Mutations in a minibinder for pyridoxamine 5'-phosphate oxidase

The target was pyridoxamine 5'-phosphate oxidase from Haloferacales, or possibly one domain of it.

Target sequence: MKEIEYTYTVGMDDEDVQEVLTNHRTGTLALAADGEAYSIPVAYHYEDGALYFRLGEHPGSEKMRFLDATEQACLVVYDHDPETNTSWSVVVRGPVSRSDEEVPGIAERSAYYVPLRVFDEPIEELDPVLVRLDIDEITGRRTGD

Starting binder sequence: SRAEMRFQAEVLIDEFSFDLGDVTWRYEKQLAKAGPAGQAALRAKYPAFSEVFLEVQEERRRQ

Folding the sequences together gives this model.
């Protein structure tokens, strides 16, 4: 007879959280305006207590309307391995804002920085919106041994 | 979709940065800057994306 085994989670220490954020490149960014949630997949760069994003924009862009209205954003990075029945998640919270400056040298150390080209436009004409999330809180959990 | 499949093969889009609205708006700007010869060149260079663009325009017109 099959026995049902319950899994449990434990908190990650700071080292585990740092490793997850540093070794992953994508997550789900949750935004909020007037009681309405809006989540988008994002690539990020983690450095010195902040997350950095490069986002496109167009007139009437819904994601940018939510970004501008959000007081406290949330990024989730997680995974589940069904073969081992293990999982982990990291939740990052903090204010999000448009940034005027890129992190110095980011192009040399972040794989997400290489922009896609849609047309023959110069790279500088891509001009994505630079976004920073200043981290107020990080929590991480993973399945226990 | 078939249009989505051809779109990805022709144009490298970082969906984690630019959504379809962002891409179509940029394409519209490129078309607006080009004369007839330039527009023909854009369509010839991005034939699969041009089909996606036409489908997006047709959907907007039907609504």
């Amino acid at each position: 007879m099959k026995e049902i085994e319950y899994t449990y989670t434990v908190g990650m220490d700071d080292e585990d959280v740092q490793e997850v954020l540093t070794n992953h490149r994508t997550g789900t960014l949750a935004l909020a305006a007037d009681g309405e949630a809006y989540s988008i997949p994002v690539a990020y760069h983690y450095e010195d207590g902040a997350l950095y994003f490069r986002l496109g924009e167009h007139p009437g862009s819904e994601k940018m309307r939510f970004l501008d209205a959000t007081e406290q954003a949330c990024l989730v990075v997680y995974d589940h391995d069904p073969e081992t029945n293990t999982s982990w998640s990291v939740v990052v919270r903090g204010p999000v804002s448009r940034s005027d400056e890129e992190v110095p040298g980011i192009a040399e150390r972040s794989a997400y920085y290489v922009p896609l080209r849609v047309f023959d436009e110069p790279i500088e004409e891509l001009d994505p919106v630079l976004v920073r999330l200043d981290i107020d809180e990080i929590t991480g959990r993973r399945t226990g041994d | 979709s078939r249009a989505e499949m051809r779109f990805q093969a022709e144009v490298l889009i970082d969906e984690f940065s630019f959504d379809l609205g962002d891409v179509t708006w940029r394409y519209e700007k490129q078309l607006a800057k080009a004369g007839p010869a330039g527009q023909a060149a854009l369509r010839a260079k991005y034939p699969a994306f041009s089909e996606v663009f036409l489908e997006v325009q047709e959907e907007r017109r039907r609504q």

All structures described here, and every gain, loss or lack of change, were estimated by computation rather than measured.

Trial 1. The double mutation V11L/R26H ranked about level with the starting design, which remained the incumbent, or best design so far. In the binder's first helix, V11 had made no lasting contact, whereas leucine reached target F119. In the second helix, histidine kept the packing of R26 against target F119 and L126 but lost its hydrogen bond to the L126 backbone. Binder Q30 gained a hydrogen bond to target E125, so gains and losses may have cancelled.

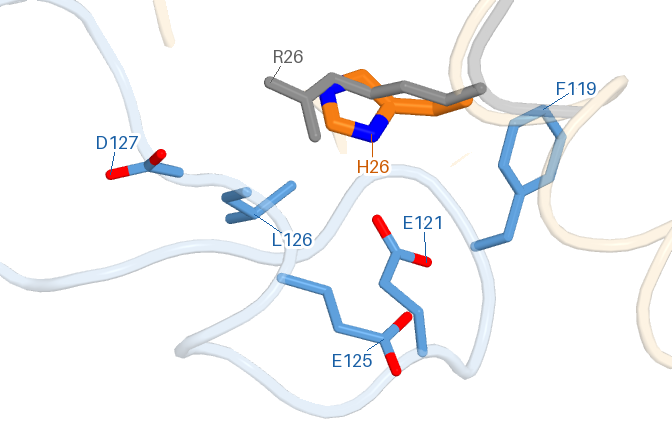
R26H, with the old side chain in gray, the new one in orange, and target F119, E121, E125, L126 and D127 in blue. The close-ups each come from a single predicted structure, whose polar contacts are dashed; some don't hold up in repeat predictions, and the text doesn't count them.

Trial 2. V11T/G21R gave a poorer predicted binder than the incumbent. Binder V11 had lacked a regular partner, and G21, in the second helix, had only grazed target H58. The variant could not be placed reliably on the target, so the contacts did not explain the decline, and neither mutation could be singled out.

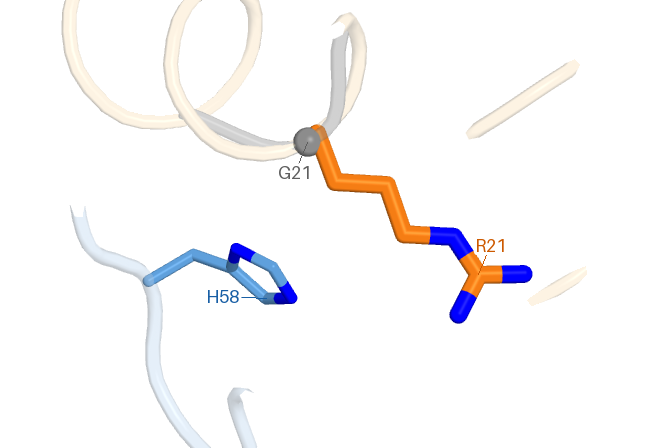
G21R beside target H58.

Trial 3. G38R left the ranking essentially unchanged and was not kept. The glycine, in the binder's third helix, had no persistent contact with the target, and arginine just brushed target D120. Although the charges were complementary, no salt bridge appeared.

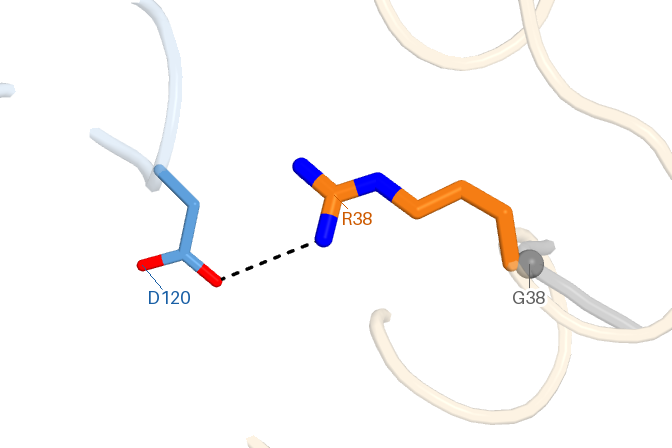
G38R near target D120, with the old binder laid onto the new pose.

Trial 4. D19I ranked far worse. Binder D19, in the loop between the first two helices, had formed a salt bridge with target K63, and with isoleucine there was no dependable model of the complex. A branched hydrocarbon offers neither the charge of aspartate nor its ability to stabilize turns, and either property could have mattered in this loop.

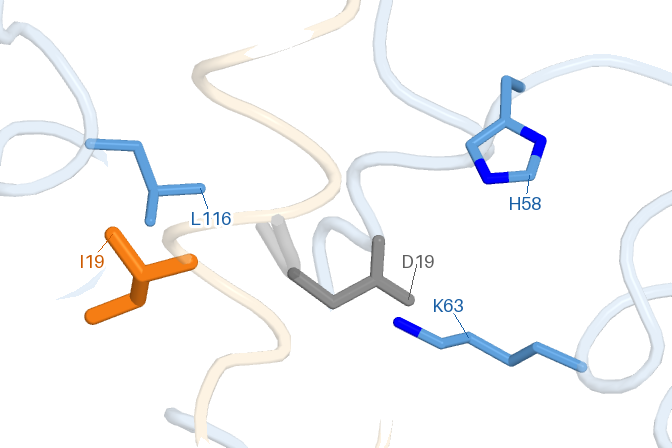
D19I with target H58, K63 and L116.

Trial 5. With D22V, the design ranked worse. In the binder's second helix, D22 had packed against target G56 and E57, hydrogen-bonded to the E57 backbone and to H58, and paired with the charge of K63. The variant had no well-defined bound position, probably because a valine side chain could not satisfy this polar site.

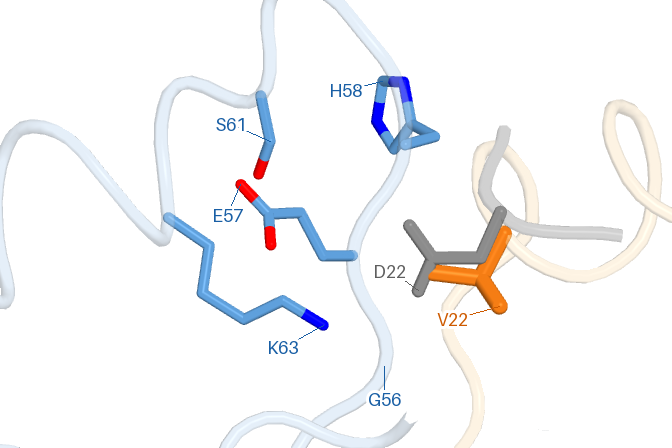
D22V among target G56, E57, H58, S61 and K63.

Trial 6. F16S/D22S was a poorer predicted binder, and its placement on the target was uncertain. The first mutation removed a ring in the binder's first helix that had rested on target T26, P41, V42 and A43. The second removed the carboxylate facing target K63. Serine was presumably too small for one role or lacked the charge for the other, but the effects could not be separated.

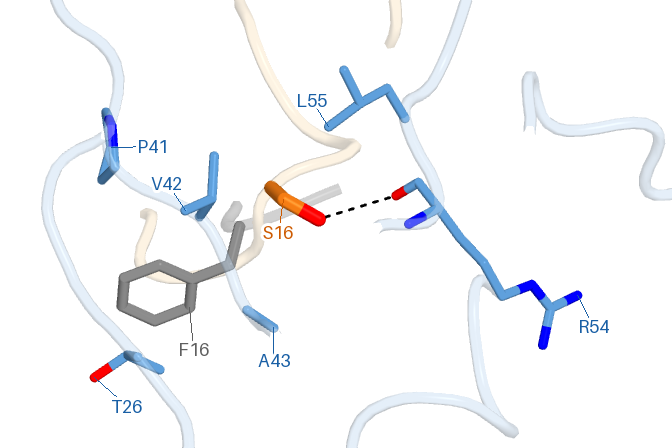
F16S with target T26, P41, V42, A43, R54 and L55.

Trial 7. F16W ranked about the same as the incumbent and was set aside. Tryptophan covered the same target residues as phenylalanine, T26, P41, V42 and A43, and its backbone gained a hydrogen bond to that of A43. The patch apparently had room for a larger ring without rewarding it.

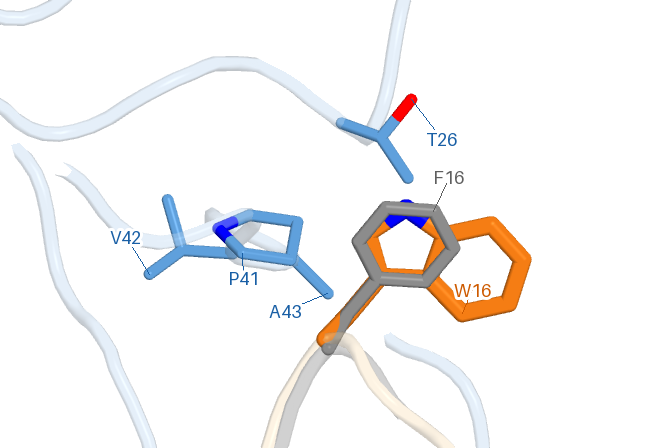
F16W against target T26, P41, V42 and A43.

Trial 8. P47A ranked far better and became the incumbent. Neither proline nor alanine at this third-helix position held a contact with the target, but the binder shifted as a whole. Its Q8 now packed against target V118 and hydrogen-bonded to the backbones of P115 and R117. The salt bridges from binder D19 to target K63 and from binder K45 to target D120 were lost, as was the bond from binder R26 to the target L126 backbone. Proline lacks the amide hydrogen used in helical bonding, whereas alanine favors helices, so the benefit may have come indirectly through the shape or stability of the binder.

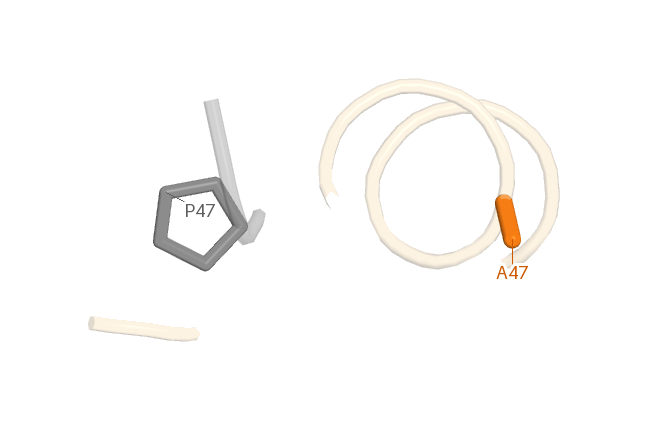
P47A, with the old binder laid onto the new pose and no target residue close enough to draw.

Trial 9. Adding A41R to the new incumbent made no appreciable difference to its rank, and the mutation was not retained. Neither side chain at this position in the binder's third helix engaged the target consistently, which probably explained why the added length and charge were tolerated.

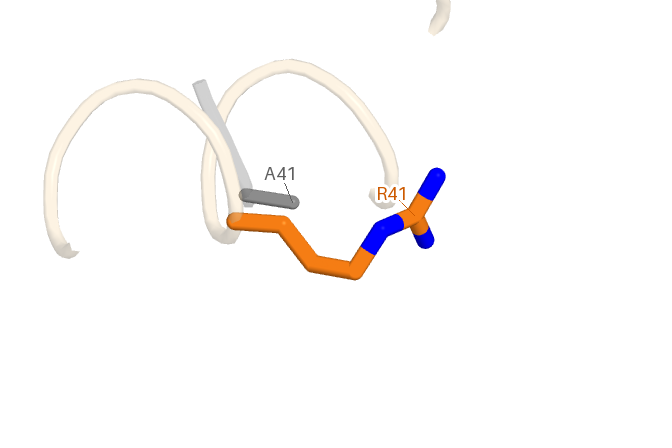
A41R, with no target residue near enough to be shown.

Trial 10. F49M ranked worse. Binder F49, in the third helix, had lain against target V118, and methionine did not maintain that contact. The binder moved, bringing its F7 onto target L116 and its V11 onto target Y113 and L116. Meanwhile target P115 lost its packing with binder V11 and L12 and its backbone hydrogen bond with binder Q8. The rigid ring may have held an orientation that flexible methionine could not.

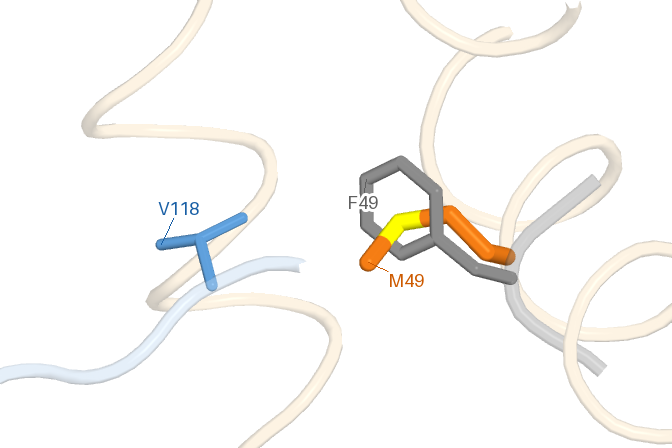
F49M beside target V118.

Trial 11. D22T/Y46V produced a far poorer predicted binder, for which no reliable bound arrangement emerged. Binder D22 had still been bonded to target E57, H58 and K63, while Y46, in the third helix, had leaned on target F119. Removing a charged anchor and an aromatic contact together plausibly disturbed both regions, although the share due to each was unknown.

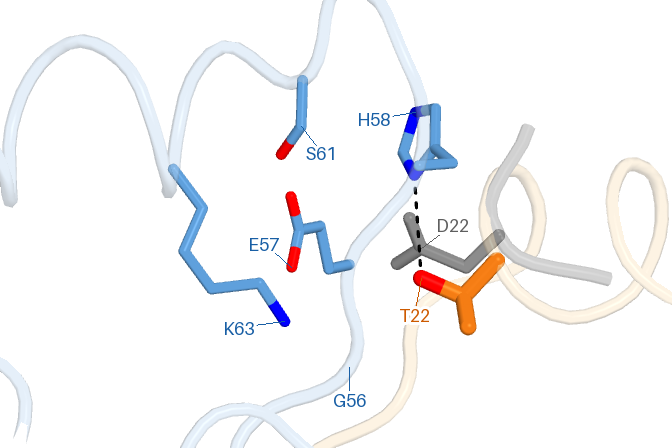
D22T with target G56, E57, H58, S61 and K63.

Trial 12. The R26T variant ranked worse than the incumbent. Threonine, like arginine, packed against target F119, but elsewhere binder L12 lost touch with target P115. Histidine had been tolerated here in trial 1, albeit alongside V11L and before the shift in pose, so arginine itself may not have been essential. Short, beta-branched threonine perhaps covered F119 less fully or suited the second helix less well.

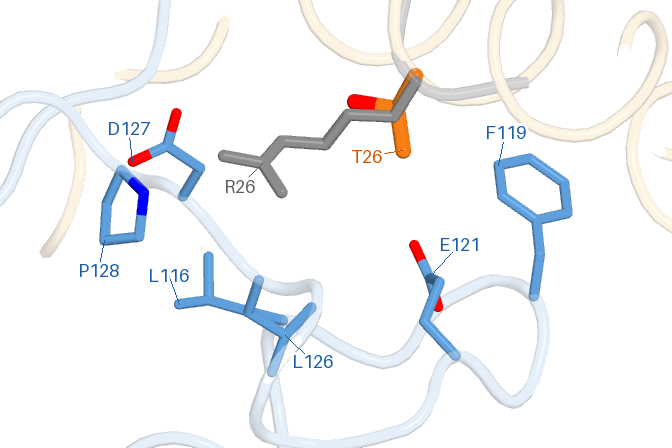
R26T with target L116, F119, E121, L126, D127 and P128.

Trial 13. W25Y ranked neither clearly better nor clearly worse, and the incumbent stood. Tyrosine in the binder's second helix lay against target H58 and P59 just as tryptophan had. Histidine and proline both pack well on aromatic faces, and either ring system seemed sufficient.

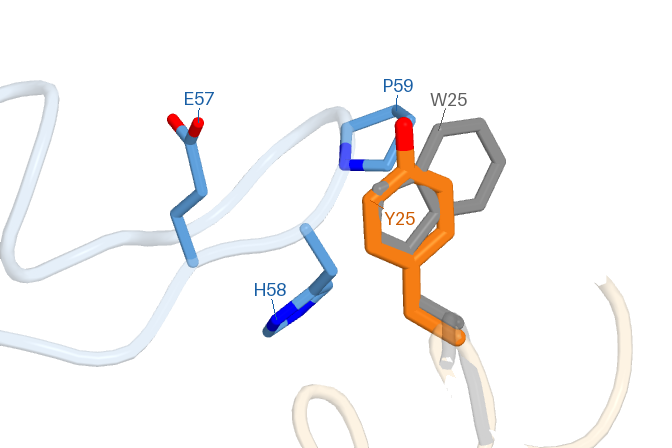
W25Y next to target E57, H58 and P59.

Trial 14. D22K/W25N ranked far worse. Lysine put a positive charge where binder D22 had paired with target K63, and asparagine removed the aromatic surface that had covered target H58 and P59. Repulsion and lost packing were both reasonable explanations, but the modelled complex was too uncertain to confirm either.

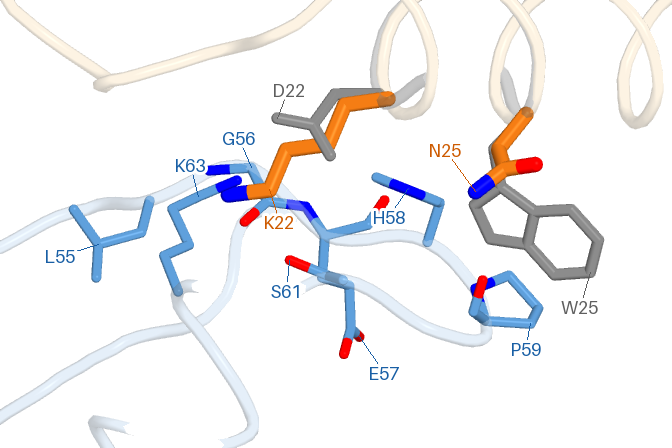
D22K/W25N, with the variant laid onto the earlier design's pose, near target G56, E57, H58, P59 and K63.

Trial 15. F16L/G38R was a better predicted binder and replaced the incumbent. Since the shift in trial 8, binder F16 had packed against target R54 and L116, with a main-chain hydrogen bond to G56, and leucine preserved all of this. Binder R38 added a hydrogen bond to the backbone of target F119, where glycine had offered no contact, while binder Q8 lost its bond to the target R117 backbone. The new bond may have helped, but G38R alone had been neutral in the earlier pose and F16L was never tried alone, so the gain could be assigned only to the pair.

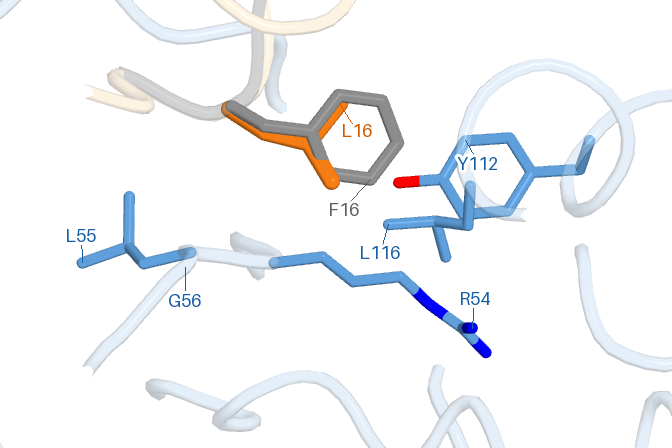
F16L among target R54, L55, G56, Y112 and L116.

Trial 16. D19T ranked worse. By this stage binder D19 only skimmed target H58, and threonine found no stable partner, so direct contacts explained little. Together with D19I, the result suggested that aspartate supported the loop's shape or charge, or that the loop accepted beta-branched residues poorly.

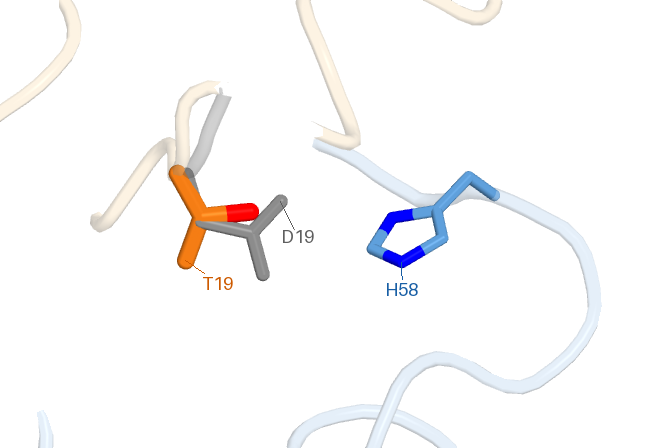
D19T near target H58.

Trial 17. D14K/S17E made the design a far poorer predicted binder. In the first helix, binder D14 had lightly touched target P41, V42 and A43, and lysine lost even that. In the loop, binder S17 had fitted against target I40 and K63, with hydrogen bonds to K63 and the P41 backbone. Glutamate packed against I40 and P41 but made neither bond. Binder F18 also left target L116, and new contacts from binder F7 to target P115 and from binder D22 to the target H58 backbone did not compensate. The loss of serine's close polar fit was a plausible cause, though the charge reversal at position 14 could also have been responsible.

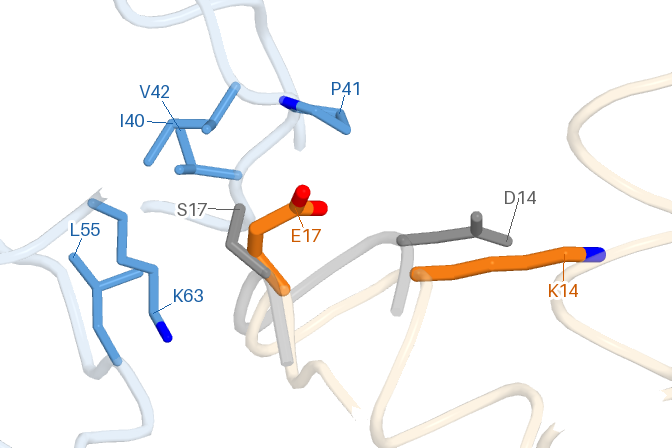
D14K/S17E with target I40, P41, V42, L55 and K63.

The best design overall was the incumbent from trial 15, which carried F16L/G38R/P47A and ranked far better than the starting design.

Final binder sequence: SRAEMRFQAEVLIDELSFDLGDVTWRYEKQLAKAGPARQAALRAKYAAFSEVFLEVQEERRRQ

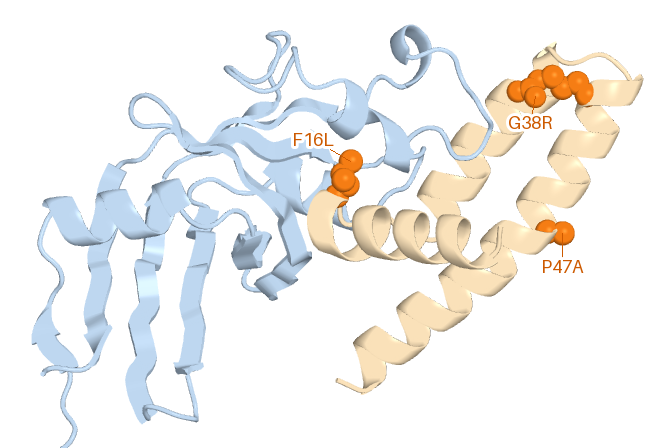
The whole final complex, with the target in pale blue, the binder in pale orange and the side chains changed by F16L/G38R/P47A as orange spheres.

In the confidently predicted final complex, the target's largely nonpolar stretch from P115 to F119 was covered by side chains from every binder helix. Binder V11 and L12 met target P115, and binder L12, L16 and F18 met L116. Binder Q8 and F49 lay on target V118, while binder V23, R26, Y27, L42, K45 and Y46 surrounded F119. Binder Q8, R38 and K45 added hydrogen bonds to the target backbone in this region. Elsewhere, binder S17 and D22 made polar contacts around target K63, and binder E15 and K33 formed salt bridges with target R25 and E125, respectively.

The predictions thus favored a binder that combined broad hydrophobic packing with closely fitted polar anchors. They favored aspartate at binder positions 19 and 22, phenylalanine over methionine at 49, and a side chain larger than threonine at 26. Either tryptophan or tyrosine served at 25, and a sizeable hydrophobic residue suited 16, with leucine doing best when paired with arginine at 38. Keeping S17 and Y46 also appeared prudent, though that evidence came only from double mutations. The changes to avoid were those that removed the charge at 22, put a beta-branched residue at 19, or thinned the packing around target V118 and F119. Away from the contact surface, the predictions strongly favored alanine over proline at binder position 47.